Reading an antibody interface one side chain at a time

The target is a bacterial transposon-transfer assisting protein, or one domain of it: MMVKFEENEYFLMAMFQKESRQATMEEIHNVIPYIGRDEEMLSLINSTLEKLWFLTDEAFLNMDLEPYKEEPVEDE

The starting binder is an antibody Fv: VH: QITLKESGPTLVKPTQTLTLTCTFSGFSLATGNISVSWIRQPPGKALEWLASILDEEIKAYNPSLKSRLTVTKDTSKNQVVLTMTNMDPVDTATYYCARLNNLVIKYWGQGTLVTVSS VL: DIQMTQSPSSLSTSVGDRVTITCRASQDISSYLAWYQQKPGKAPKLLIYDATTLQSGVASRFSGSGSGTDFTFTISSLQPEDVATYFCQQYTTELLTFGQGTKLEIK

The site is mostly helical. The heavy chain meets target Asn46, Ser47 and Glu50 and the loop residues Met1 and Val3. The light chain meets Gln22 and Glu26, and both reach Trp53 and Phe54.

Binder positions are labelled heavy or light, and numbering runs sequentially along each chain rather than by an antibody scheme. Each variant is made from the current lead, the best design so far, and compared with it. All structures and effects on binding come from computation, not experiment.

Heavy Ser35, in CDR-H1, hydrogen-bonds to target Glu50. Would you expect Ser35 to Val to be a gain or a loss for binding? A large predicted gain, and this variant becomes the current lead. Valine gives up the hydrogen bond but rests against Glu50 and Phe54, so filling this space probably matters more than the bond. Elsewhere, light Asp50 meets target His29, and light Tyr32 loses its bond to the backbone of target Glu26.

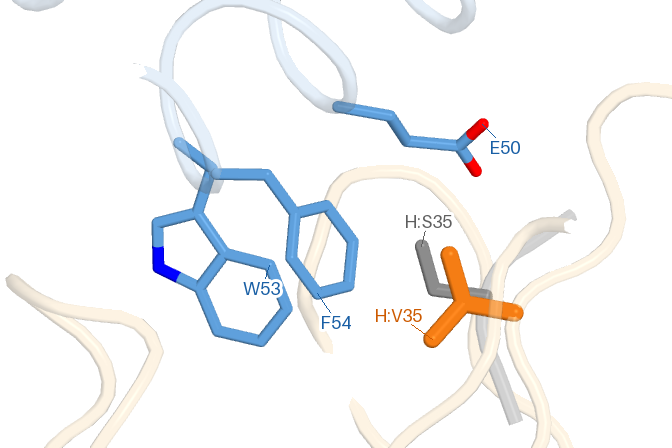
Heavy Ser35 to Val, with the old side chain gray, the new one orange, and target Glu50, Trp53 and Phe54 blue. Only one of the repeated predictions is pictured each time, with dashes for its possible hydrogen bonds; some don't hold up in repeat predictions, and the text doesn't count them.

In the current lead, heavy Leu54 of CDR-H2 lies against target Phe54. After Leu54 to Ile, is the binder predicted to attach better? No, less well, so leucine stays. Isoleucine touches both Glu50 and Phe54, and heavy Asn33 gains a hydrogen bond to target Ser47. These added contacts do not explain the loss.

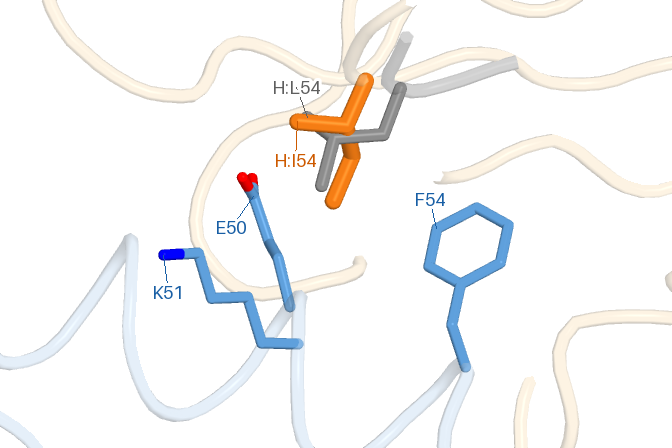
Heavy Leu54 to Ile, beside target Glu50, Lys51 and Phe54.

Heavy Val35 touches target Glu50 and Phe54. Does Val35 to His make the modelled binder less sticky? No, about equally sticky, and valine is kept. Histidine hydrogen-bonds to Glu50 and presses against it, Trp53 and Phe54, while other binder residues gain or lose contact with Trp53. Valine and histidine both supply packing that serine lacks, which may be why they fare alike.

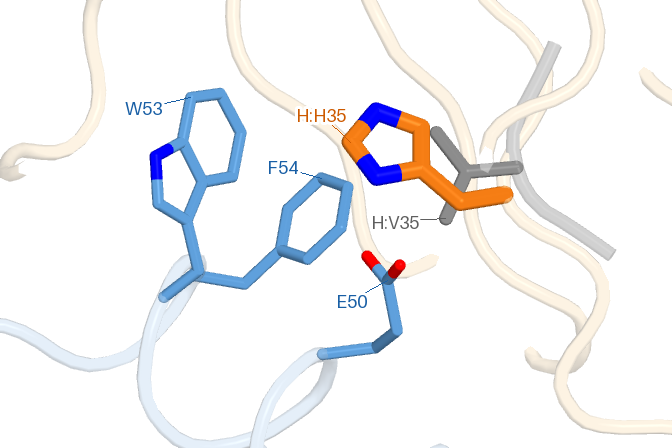
Heavy Val35 to His, beside target Glu50, Trp53 and Phe54.

Heavy Ile58, in CDR-H2, sits against target Met1, Val3 and Phe54. Is predicted binding tighter or looser after Ile58 to Leu? Looser, so the mutation is dropped. Leucine has the same partners, leaving the cause unclear, though isoleucine's branching may fit them more closely.

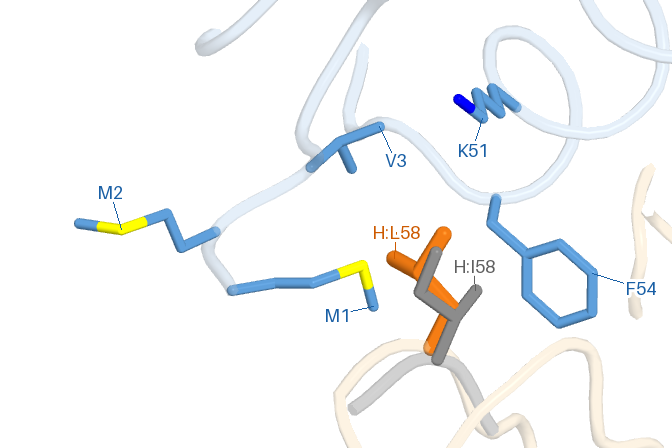
Heavy Ile58 to Leu, with target Met1, Met2, Val3, Lys51 and Phe54.

Next door, heavy Glu57 only grazes target Met1 and Met2. Is Glu57 to Phe a gain or a loss, in your view? A computed loss, and glutamate remains. The ring hardly reaches the methionines either, although heavy Asn33 gains its bond to target Ser47. A hydrophobic group with little to bury against is plausibly a poor trade for a water-loving one.

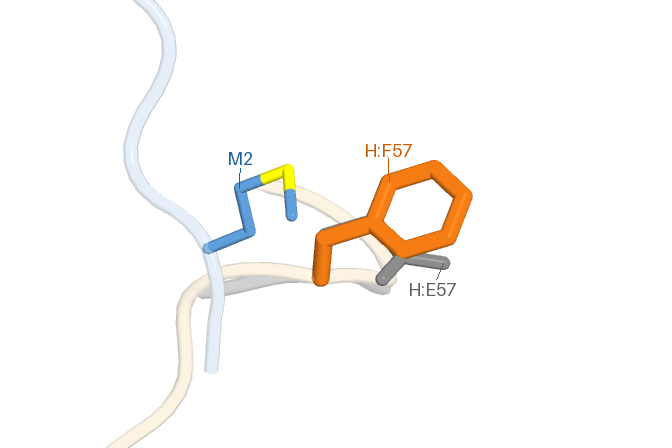
Heavy Glu57 to Phe, near target Met2.

Light Tyr91, in CDR-L3, makes a backbone hydrogen bond to target Trp53. Should we expect better attachment after Tyr91 to Trp? No, the prediction is poorer, and tyrosine stays. The new ring reaches target His29, but the bond disappears. Despite some gains elsewhere, heavy Leu100 loses contact with Trp53, and light Glu94 with both Trp53 and Phe54. The larger ring seems to unsettle the fit around this aromatic pair.

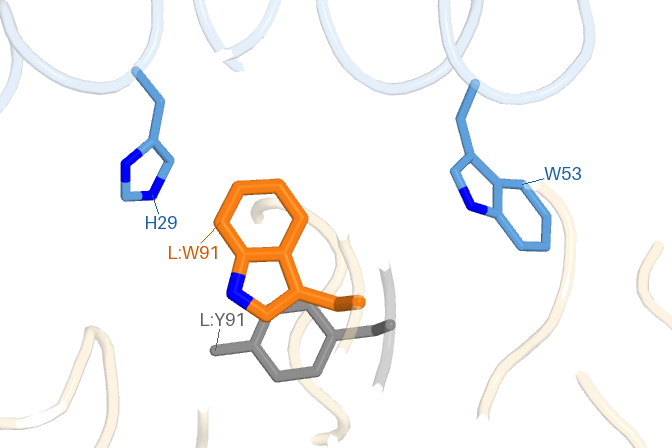
Light Tyr91 to Trp, with target His29 and Trp53.

In the same loop, light Glu94 leans on target Trp53 and Phe54. With Glu94 to Thr, is the binder predicted to become less sticky? No, stickier, and this variant becomes the current lead. Threonine keeps both partners, so no new contact accounts for the gain. A short, uncharged side chain probably costs less to shield from water beside these rings than a carboxylate does.

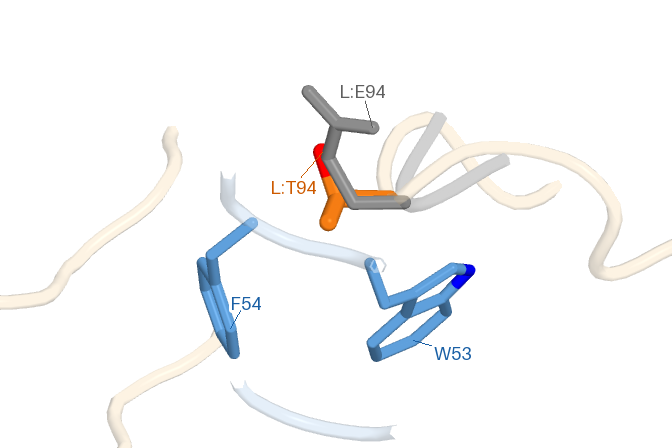
Light Glu94 to Thr, beside target Trp53 and Phe54.

Heavy Leu100, in CDR-H3, contacts target Trp53. Tighter or looser binding after Leu100 to Tyr? Looser, as modelled, so leucine is retained. Tyrosine still meets Trp53, but heavy Asn102 loses its packing against target Asn46, as does light Tyr32 against target His29. The extra bulk may nudge these residues out of place.

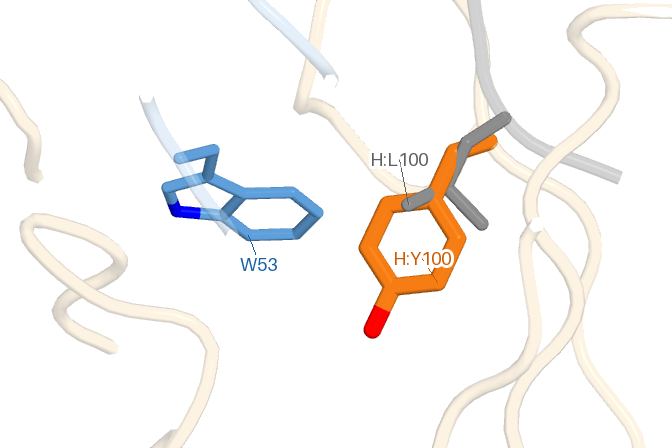
Heavy Leu100 to Tyr, beside target Trp53.

Heavy Asn101 just brushes target Asn46. Would you call Asn101 to Val a gain or a loss? The prediction is a wash, and the current lead stands. Valine is similarly peripheral, which suggests that neither side chain contributes much to the interface.

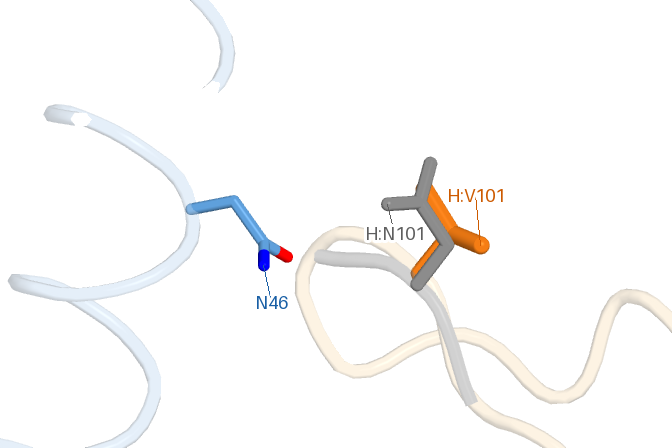
Heavy Asn101 to Val, near target Asn46.

Heavy Lys59, in CDR-H2, has only glancing contact with target Met1 and Phe54. Does the modelled binder attach better after Lys59 to Asn? No, about as before, so lysine stays. Asparagine skims the same residues, and the positive charge appears to matter little here.

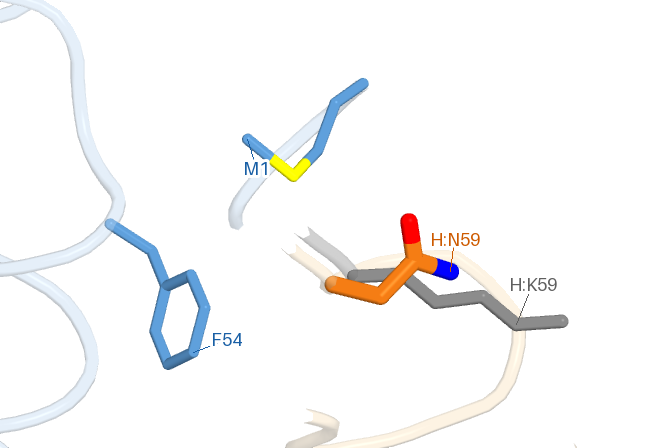
Heavy Lys59 to Asn, near target Met1 and Phe54.

Light Thr94 rests on target Trp53 and Phe54. Would you expect Thr94 to Pro to make the binder less sticky? Yes, it is predicted to be less sticky, and threonine is kept. Proline touches both rings and heavy Asn33 gains its bond to target Ser47, so the contacts offer no clear cause. Being compact and neutral is apparently not enough, perhaps because proline constrains the loop's backbone.

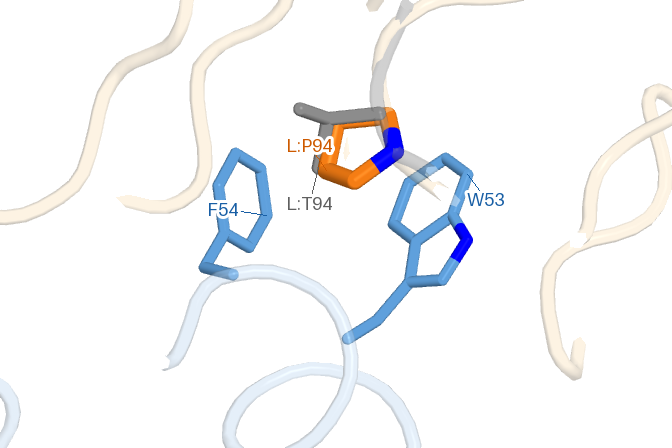
Light Thr94 to Pro, beside target Trp53 and Phe54.

Heavy Ser52, in CDR-H2, lies against target Phe54. Tighter or looser after Ser52 to Ile? Predicted binding is far looser, and serine remains. Isoleucine reaches Trp53 as well as Phe54, but heavy Ala60, Asn102 and Leu103 lose their packing against target Phe54, Asn46 and Leu49, respectively. There is probably too little room, so the larger side chain wedges the surfaces apart.

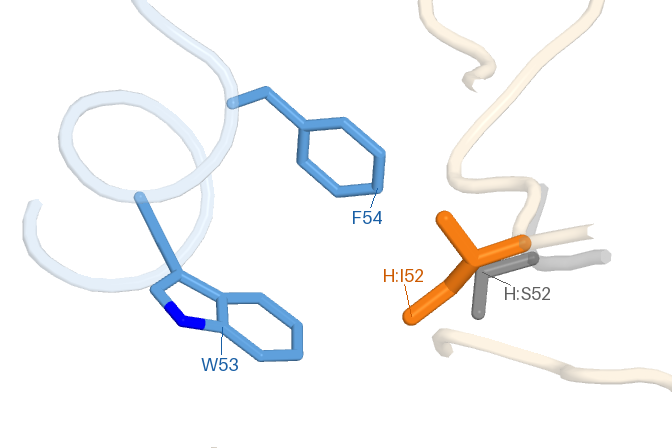
Heavy Ser52 to Ile, beside target Trp53 and Phe54.

Heavy Leu103, in CDR-H3, contacts target Leu49, Glu50 and Trp53. Is Leu103 to Phe a gain or a loss for binding? A large computed loss, so it is set aside. Phenylalanine keeps those partners, but contacts shift elsewhere. Light Thr92 gains contact with target Arg21 and Gln22, while heavy Asn33, Val35 and Ile58 lose target Ser47, Glu50 and Met1, respectively. Accommodating the ring may displace the binder.

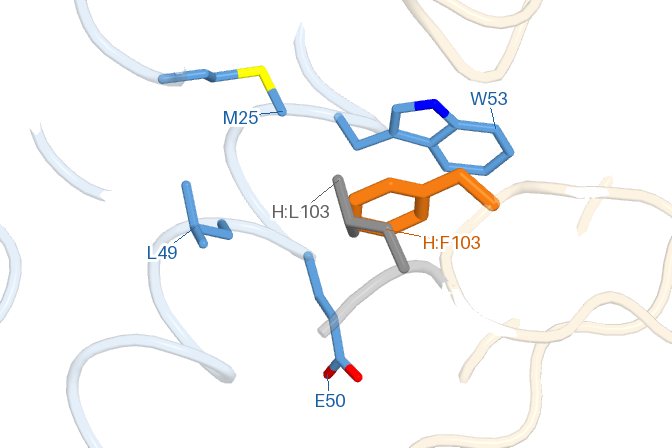
Heavy Leu103 to Phe, with target Met25, Leu49, Glu50 and Trp53.

Light Ser30, in CDR-L1, hydrogen-bonds to target Glu26. Is attachment predicted to improve after Ser30 to Asp? No, it worsens, and serine stays. Aspartate bonds to target Gln22 instead and brings its negative charge close to Glu26, which also loses contact with light Tyr32. Repulsion between the carboxylates is the likely cause.

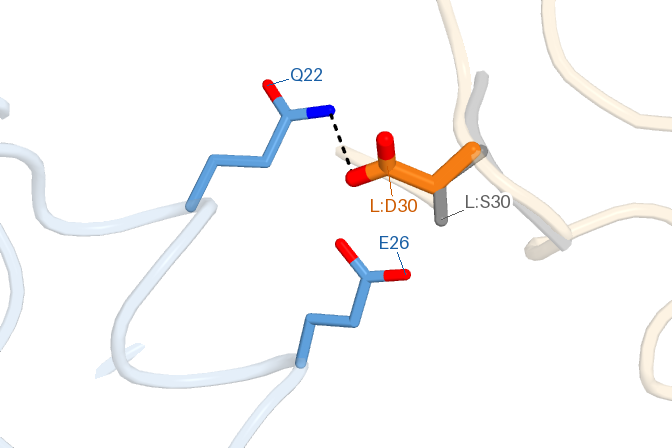
Light Ser30 to Asp, beside target Gln22 and Glu26.

Heavy Leu103 still sits among target Leu49, Glu50 and Trp53. Does Leu103 to Asp make the binder less sticky? Yes, far less by prediction, and leucine is kept. The complex cannot be modelled reliably, so no new contacts can be described. Aspartate presumably removes hydrophobic packing while placing a like charge near Glu50. Together with the phenylalanine result, this suggests that both shape and nonpolar character matter here.

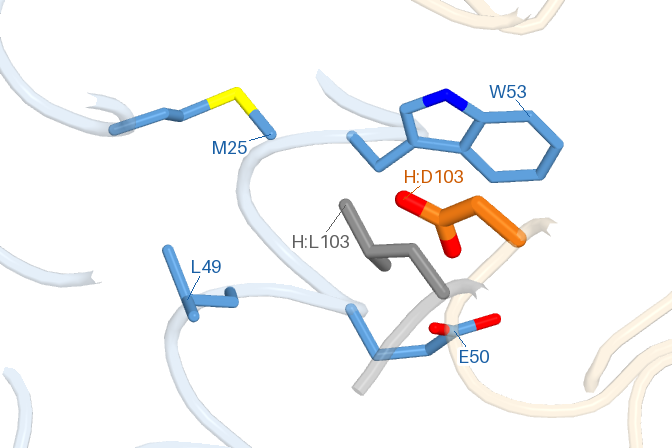
Heavy Leu103 to Asp, with target Met25, Leu49, Glu50 and Trp53.

Heavy Asn102, in CDR-H3, touches target Asn46 and hydrogen-bonds to it through the backbone. Tighter or looser binding after Asn102 to Leu? Tighter, as computed, and this variant becomes the current lead. Leucine preserves both interactions and also reaches target Ile32 and Ile45. It likely helps by covering this hydrophobic patch without giving up the backbone bond.

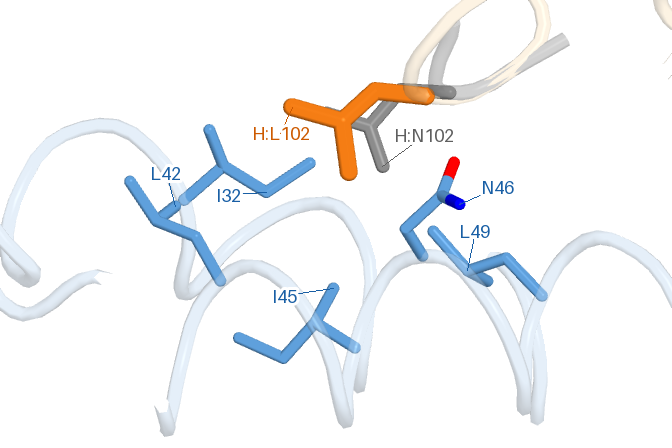
Heavy Asn102 to Leu, with target Ile32, Leu42, Ile45, Asn46 and Leu49.

The best design overall carries heavy Ser35 to Val, light Glu94 to Thr and heavy Asn102 to Leu. It is predicted to bind far better than the start, and its interface is modelled with confidence.

Its sequence is: VH: QITLKESGPTLVKPTQTLTLTCTFSGFSLATGNIVVSWIRQPPGKALEWLASILDEEIKAYNPSLKSRLTVTKDTSKNQVVLTMTNMDPVDTATYYCARLNLLVIKYWGQGTLVTVSS VL: DIQMTQSPSSLSTSVGDRVTITCRASQDISSYLAWYQQKPGKAPKLLIYDATTLQSGVASRFSGSGSGTDFTFTISSLQPEDVATYFCQQYTTTLLTFGQGTKLEIK

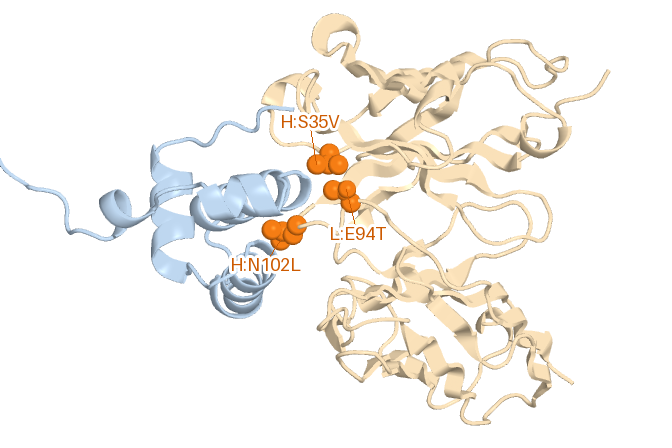
The whole final complex, with the target pale blue, the binder pale orange and the side chains that differ from the start as orange spheres.

Against this target, the predictions favor a close fit around Trp53 and Phe54. Heavy Val35, Leu54, Ile58, Leu100 and Leu103 supply medium-sized aliphatic side chains there, with histidine about as good at heavy 35. Uncharged threonine suits light 94, and small serine suits heavy 52. Leucine at heavy 102 extends the packing to target Ile32 and Ile45. Hydrogen bonds complete the interface, from the backbones of light Tyr91 and Thr93 to target Trp53, from the heavy Leu102 backbone to target Asn46, and from neutral light Ser30 to target Glu26.

The predictions disfavor extra bulk at heavy 52, 100 and 103 or light 91, negative charge at light 30, light 94 or heavy 103, and proline at light 94. Even exchanging leucine and isoleucine at heavy 54 or 58 carries a predicted cost. At the fringe, the mutations tried at heavy 59 and 101 make little difference, and phenylalanine at heavy 57 fares worse than glutamate.